Side-chain substitutions in a minibinder against a putative bacterial transcriptional regulator

The target was a putative transcriptional regulator from bacteria, with this sequence: MVRNFPEPEIFTLNCPTQQVLDIIGNKWSVIVLYCLAYGSKRYTQIQRRIEGISQKVLTQTLRNLERNGLIERKTNLQSSVGIEYSLTVLGESLIETLLEIADWSRVNFEEVCTARDLYDENN

The starting design was a 78-residue minibinder: SPPMTVDERDDLFQDFIGINDVSDDDAAEDKSALMTVLRDLPGASPDEIRAYLEGELGITPAADFLFALALLYLRSQQ

The site combined a polar, basic patch around target Arg42, Thr44 and Arg48 with a hydrophobic surface formed by Tyr43, Ile83 and Tyr85. It also took in a target helix bearing Gln55, Thr59 and Arg63, as well as Leu77 and the adjoining loop from Gln78 to Gly82. In the starting binder, helix 1 presented Asp11 and Asp15 to the basic patch and Ile19 to the hydrophobic surface, while Leu72 and Arg75 of helix 4 lay against target Leu77. All structures here were computed, and all effects on binding were predicted from them rather than measured.

Trial 1 made the substitutions D26E/F65W in the starting design, the first baseline. Neither binder Asp26, in helix 2, nor Phe65, in helix 4, had a consistent contact with the target. The pair was predicted to improve binding greatly. Glu26 still had no regular partner, but Trp65 rested against target Val81, so the larger ring may have bridged a gap to the loop. Neither substitution was tested alone, and both were carried forward.

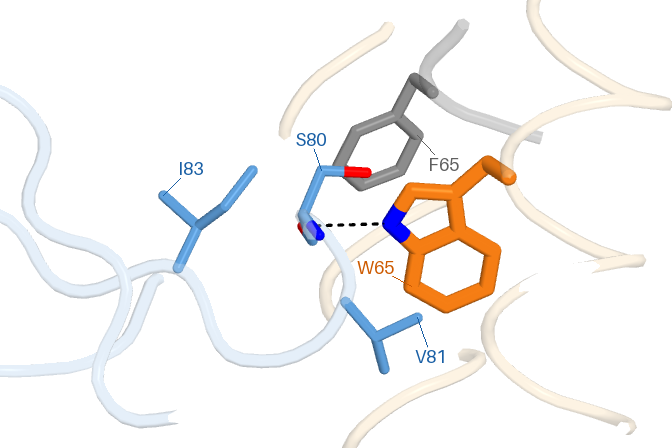
F65W beside target Ser80, Val81 and Ile83, with the old side chain in gray, the new one in orange and target residues in blue. In every panel, a dashed line is a polar contact in that particular model; the text follows the consensus of the predictions, so the two can differ.

Trial 2 introduced N20I/L72K. Binder Asn20, in helix 1, grazed target Arg63, and binder Leu72 leaned on target Leu77. Set against the baseline, the variant was predicted to bind far more weakly. It could not be placed reliably on the target, so there were no new contacts to read. A lysine may have been unwelcome at an already basic site, or the polar asparagine may have been missed.

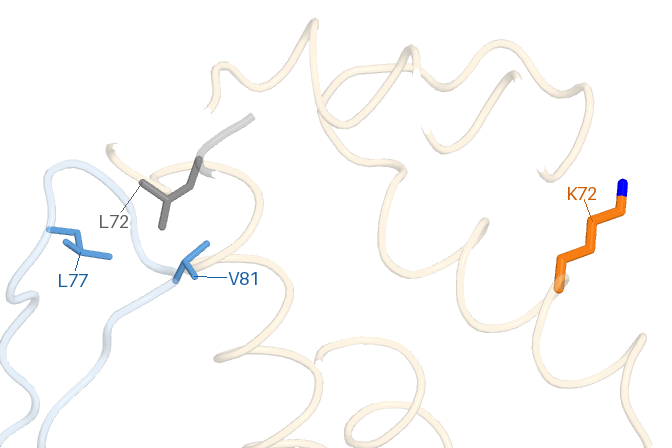
L72K near target Leu77 and Val81, with the variant superimposed on the baseline pose.

Trial 3 tested L12V in helix 1, where the binder's leucine lightly brushed target Arg42, Val81 and Gly82. With valine swapped in, the design ended up a weaker predicted binder. Val12 made only glancing contact with target Arg42, Ser80 and Val81. The contacts changed little, but valine has less reach than leucine and is less comfortable in a helix, and either could have contributed.

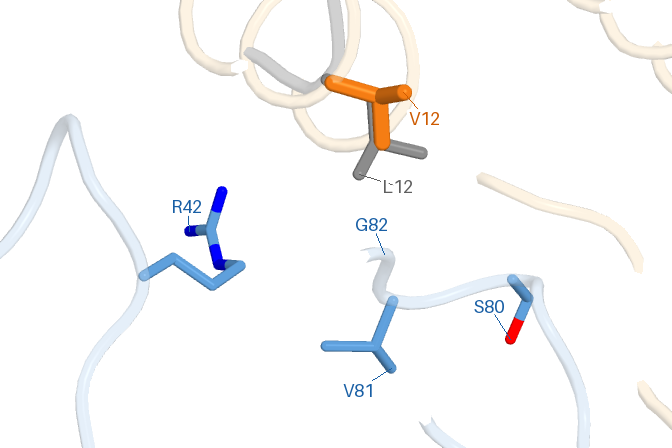
L12V with target Arg42, Ser80, Val81 and Gly82.

Trial 4 made F67V, at a helix 4 position with no persistent target contact. In this variant, the modelled association was about as strong as in the baseline. Val67 did not engage the target either, which probably explained the indifference. The baseline kept Phe67.

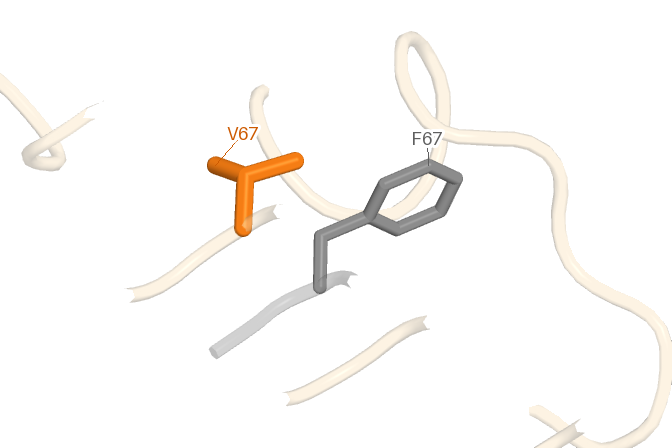
F67V, with no target residue close enough to be drawn.

Trial 5 introduced T60S in a binder loop, where the threonine lay clear of the target. Swapping in serine left the design a stronger predicted binder. Ser60 also stayed out of the interface, so the contacts did not explain the gain. The baseline became D26E/T60S/F65W.

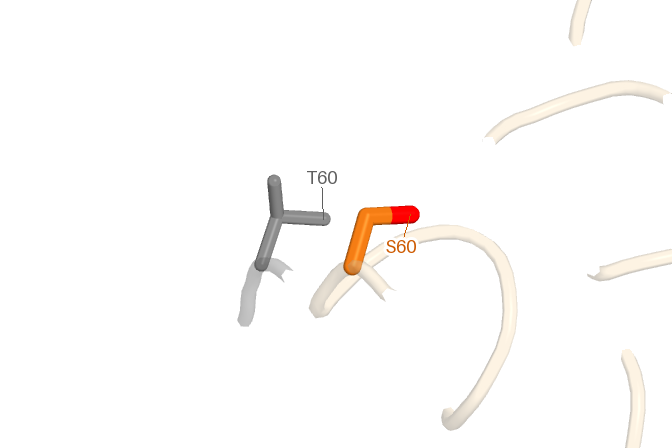
T60S, with no target residue within drawing distance.

Trial 6 combined D15N/N20L. Binder Asp15 lay against target Arg42 and Tyr43, formed a salt bridge with that arginine, and hydrogen-bonded to both the side chain and backbone of target Thr44. Binder Asn20 only skimmed target Arg63. The binder bearing this pair fell far short of the baseline in the predictions, and had no dependable bound arrangement. An amide cannot replace a carboxylate in a salt bridge, which made D15N a plausible cause. However, this trial and trial 2 both made position 20 hydrophobic, so that change could not be cleared.

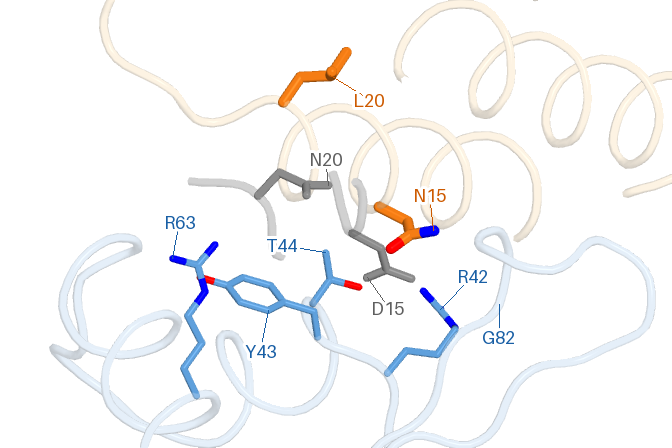
D15N/N20L overlaid on the baseline pose, with target Arg42, Tyr43, Thr44 and Arg63.

Trial 7 tested I19W. The binder's isoleucine nestled against target Tyr43 and Ile83, while its backbone hydrogen-bonded to target Arg63. Tryptophan was predicted to impair binding severely. No trustworthy complex emerged, and the likeliest reading was that the indole did not fit the space the isoleucine had occupied.

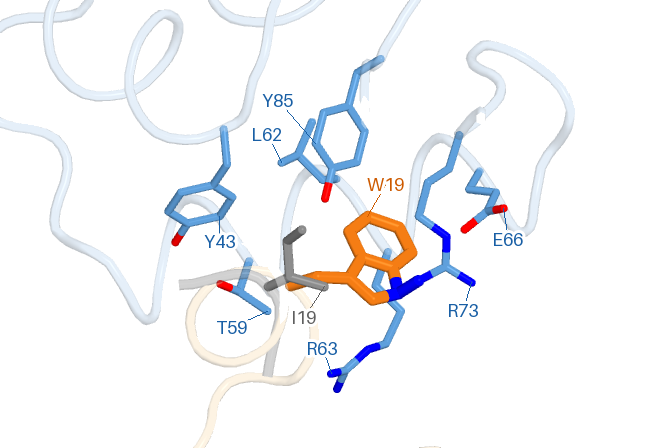
I19W among target residues including Tyr43, Thr59, Arg63, Arg73 and Tyr85.

Trial 8 made D11E/W65F. In the baseline, binder Asp11 formed a salt bridge with target Arg48, and binder Trp65 covered target Val81. By comparison, the variant was predicted to bind far more weakly. Glu11 paired with both target Arg42 and Arg48, and binder Ile19 gained contact with target Tyr85, but Phe65 lost Val81 and merely grazed target Ile83. The lost loop packing may have outweighed the additions, or the more flexible glutamate may have carried its own cost. An extra salt bridge was no guarantee of a better design.

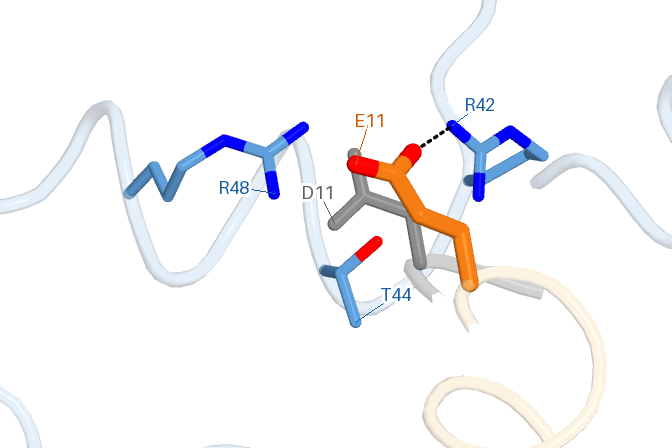
D11E with target Arg42, Thr44 and Arg48.

Trial 9 introduced I19L, exchanging the binder residue that sat on target Tyr43 and Ile83 for its isomer. With leucine in place, the design ended up a far weaker predicted binder, and its position on the target was uncertain. Since size and hydrophobicity were essentially unchanged, the result suggested that side-chain shape mattered here.

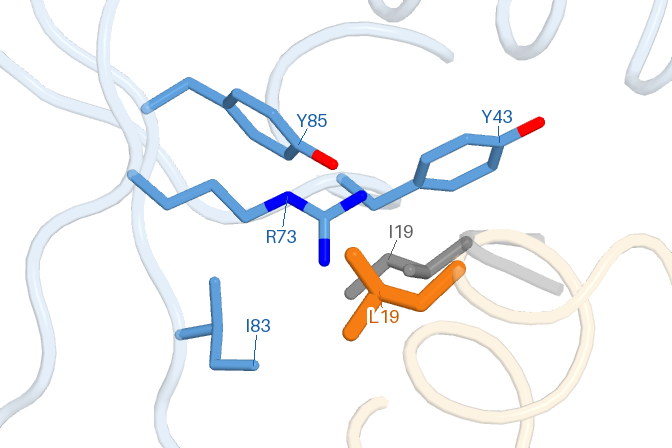
I19L with target Tyr43, Arg73, Ile83 and Tyr85.

Trial 10 tested L12W. In this baseline, binder Leu12 was packed against target Arg42 and Val81. The variant's computed hold on the target was much weaker than the baseline's. Trp12 kept both partners and also reached target Leu77, so lost contacts were not the explanation. The bulky ring may have crowded the junction between helix 1 and the target loop.

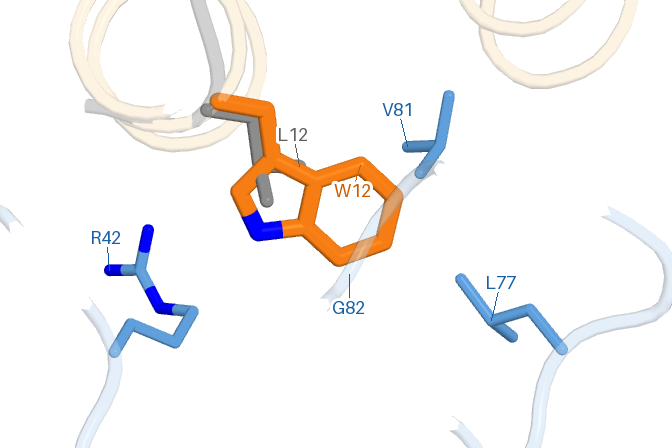
L12W with target Arg42, Leu77, Val81 and Gly82.

Trial 11 combined I17V/W65F. Binder Ile17, in helix 1, just reached target Gln55, and binder Trp65 lay on target Val81. Swapping in the pair left the design a weaker predicted binder. Val17 still brushed Gln55, and this time Phe65 retained the Val81 contact. Both side chains were smaller and perhaps buried less surface, but the cost could not be assigned to either.

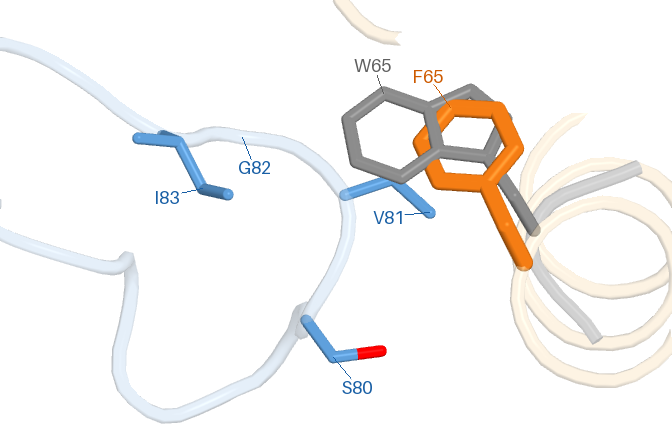
W65F with target Ser80, Val81, Gly82 and Ile83.

Trial 12 made L69K in helix 4, where the binder's leucine also pressed against target Val81. The binder bearing lysine underperformed the baseline by a wide predicted margin, and no reliable placement was found. Binder Leu12, Trp65 and Leu69 had all gathered around that valine, and a charge probably disrupted this small hydrophobic cluster.

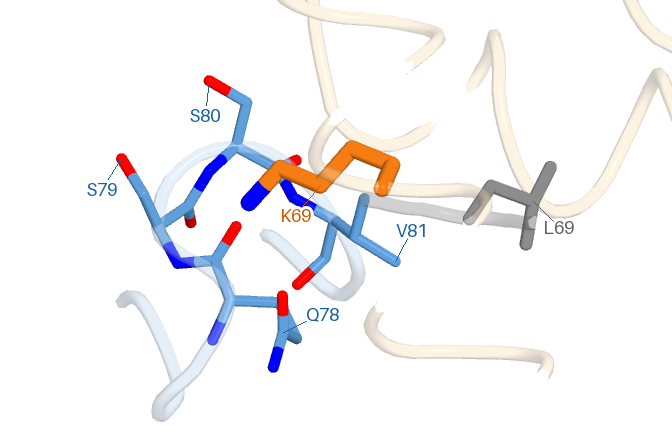
L69K superimposed on the baseline pose, beside target Gln78, Ser79, Ser80 and Val81.

Trial 13 introduced D11N/I19F, changing the binder's salt-bridge partner for target Arg48 and the residue lying on target Tyr43 and Ile83. The pair was expected to impair binding greatly. The modelled complex was too uncertain to interpret. Trials 7 and 9 suggested that replacing Ile19 could have been enough, so the cost of neutralizing Asp11 remained unknown.

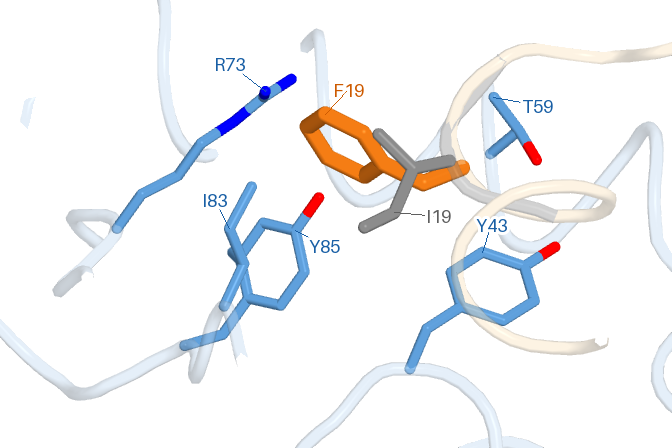
I19F laid onto the baseline pose, with target Tyr43, Thr59, Arg73, Ile83 and Tyr85.

Trial 14 tested W65T/A68V, both in helix 4. Binder Trp65 was packed against target Val81, which binder Ala68 only grazed. Relative to the baseline, the variant was predicted to bind far more weakly. The binder shifted on the target, with Thr65 holding no consistent contact and Val68 meeting target Leu77. Threonine was probably too small to stand in for the ring, although the added bulk at position 68 could also have moved the helix.

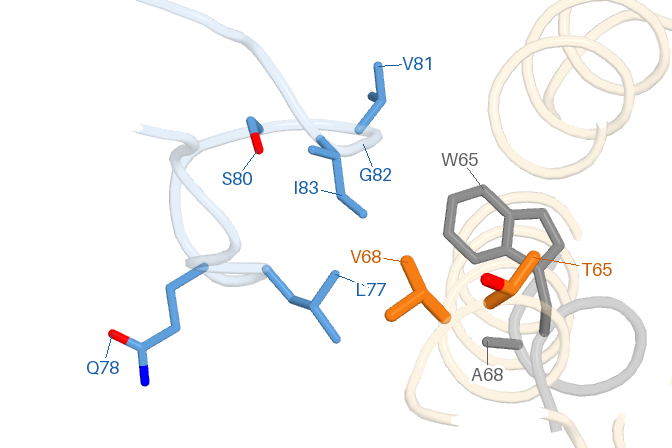
W65T/A68V with target residues including Leu77, Ser80, Val81 and Ile83.

Trial 15 made W65F/L72E. Binder Trp65 rested on target Val81, and in this baseline binder Leu72 had only a marginal contact with the same valine. With the pair swapped in, the design ended up a stronger predicted binder. Phe65 kept the Val81 packing, while Glu72 lay against target Ser79 and hydrogen-bonded to Ser79, Ser80 and the Ser80 backbone. Binder Ile19 also picked up target Tyr85.

A carboxylate is a good acceptor for serine hydroxyls and an exposed backbone amide, so the glutamate plausibly turned an underused position into an anchor on the loop. W65F had accompanied losses in trials 8 and 11, which was consistent with that reading, but L72E was never tested alone. Both substitutions were kept, making the baseline D26E/T60S/L72E, with the original phenylalanine back at position 65.

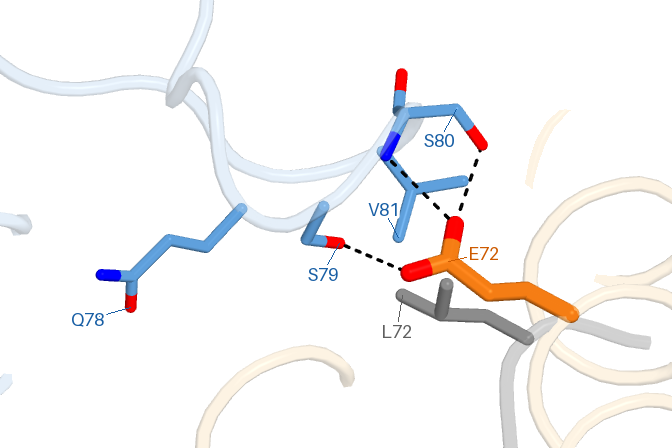
L72E with target Gln78, Ser79, Ser80 and Val81.

Trial 16 introduced I19E. Binder Ile19 now touched target Tyr43, Ile83 and Tyr85, and its backbone still bonded to target Arg63. In the variant, the modelled association was weaker than in the baseline. Glu19 preserved all of those contacts, so the penalty probably came from holding a charge against a largely hydrophobic surface. The loss was milder than with leucine or tryptophan, perhaps because glutamate is flexible, though the changed baseline prevented a direct comparison.

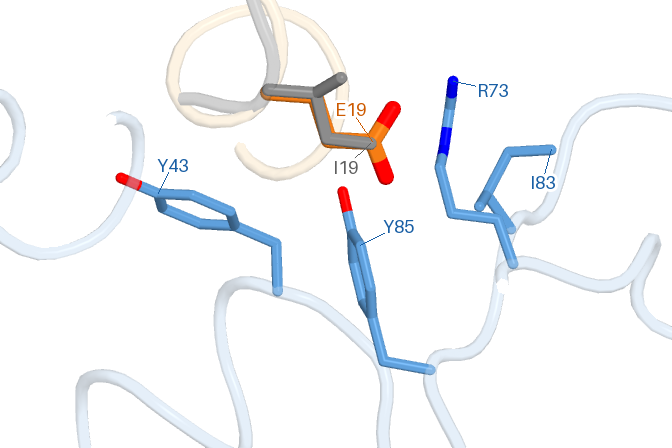
I19E with target Tyr43, Arg73, Ile83 and Tyr85.

Trial 17 combined I17V/I19E, replacing the binder isoleucine that skimmed target Gln55 and the one seated on target Tyr43, Ile83 and Tyr85. Swapping in both left the design a weaker predicted binder than the baseline. Val17 still brushed Gln55, and Glu19 kept the tyrosines and the backbone bond to target Arg63 but lost Ile83. The backbone of binder Gly18 gained a hydrogen bond to target Tyr43. The outcome resembled that of I19E alone, suggesting that I17V added little either way.

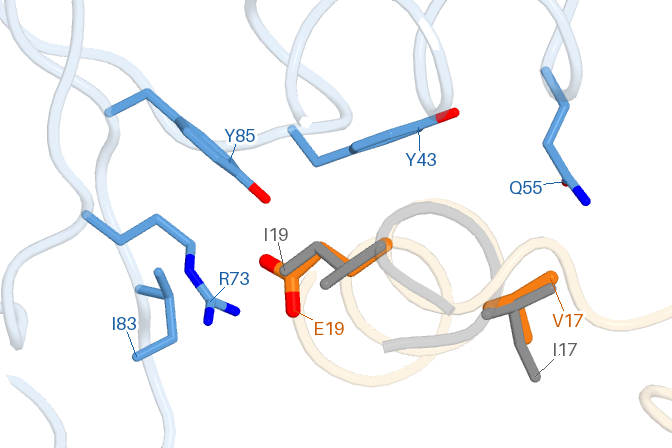
I17V/I19E with target Tyr43, Gln55, Arg73, Ile83 and Tyr85.

Trial 18 tested L12V on the current baseline, in which binder Leu12 sat against target Val81. The binder bearing valine greatly underperformed the baseline in the predictions, and could no longer be positioned with any certainty. The direction matched trial 3. The larger penalty may have reflected the fuller contact that the leucine made in this background.

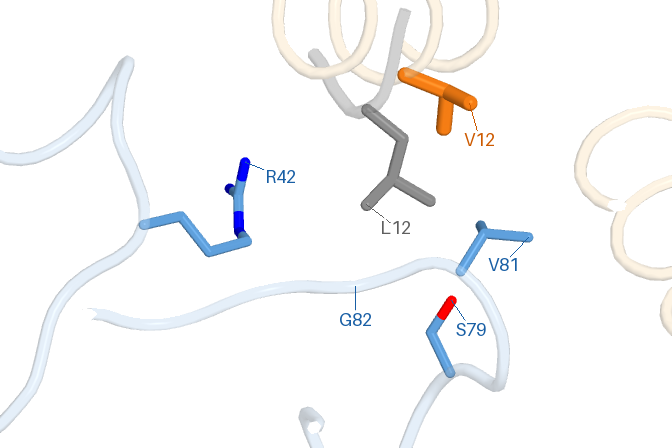
L12V overlaid on the baseline pose, with target Arg42, Ser79, Val81 and Gly82.

Trial 19 made A68E, where the binder's alanine lay just within reach of target Val81. The substitution made little or no predicted difference to binding. Glu68 packed against the valine, and any benefit from that contact may have been offset by bringing a charge near a nonpolar side chain. Ala68 was retained.

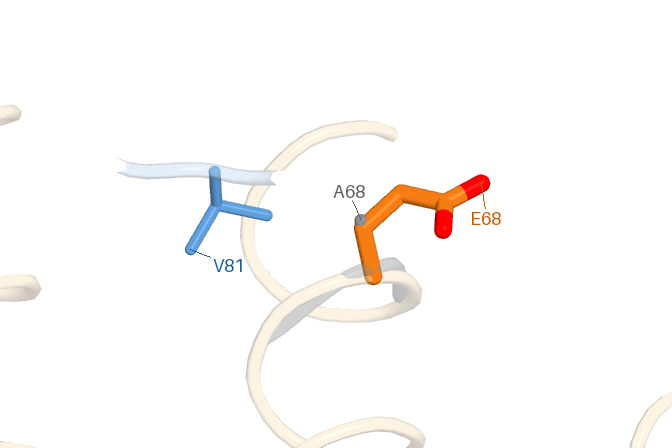
A68E beside target Val81.

The best design overall came from trial 15. It differed from the start by D26E/T60S/L72E, was predicted to bind far better, and had a confidently modelled interface.

Its sequence was: SPPMTVDERDDLFQDFIGINDVSDDEAAEDKSALMTVLRDLPGASPDEIRAYLEGELGISPAADFLFALALEYLRSQQ

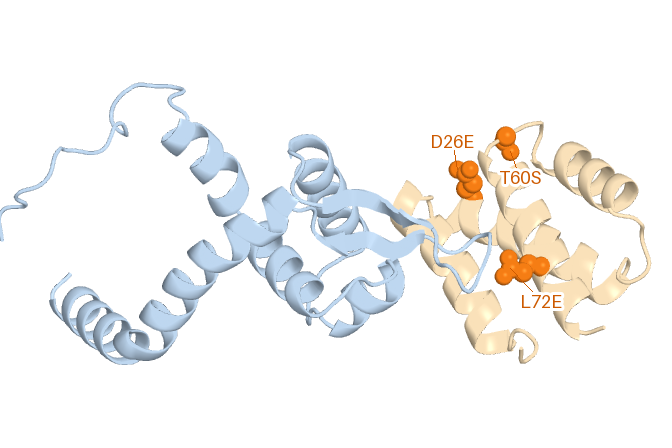
The whole final complex, with the target in pale blue, the binder in pale orange and the side chains that differ from the start as orange spheres.

Taken together, the predictions favored a binder that held the basic patch and hydrophobic surface with helix 1 and the target loop with helix 4. On helix 1, that meant aspartates at positions 11 and 15, the first pairing with target Arg42 and Arg48 and the second with Arg42 and Thr44, although neither was varied alone. The clearest preferences were for isoleucine at 19, against target Tyr43, Ile83 and Tyr85, and leucine at 12, against target Val81. Every replacement tried at those positions fared worse, including conservative ones. Binder Gly18, Asp21 and Val22 added hydrogen bonds along the target helix at Thr59 and Gln55, but their tolerance went untested.

On helix 4, the predictions favored an aromatic residue at 65 and leucine at 69 near target Val81, with phenylalanine sufficient at 65 when a glutamate at 72 engaged target Ser79 and Ser80. They also favored serine at binder position 60, for no visible reason, and tolerated valine at 67 and glutamate at 68. They argued against glutamate at 19, lysine at 69, and extra bulk or altered branching at 12 and 19. On the weaker evidence of paired substitutions, they also disfavored neutralizing the two aspartates, making position 20 hydrophobic, shrinking 65 to threonine and placing lysine at 72.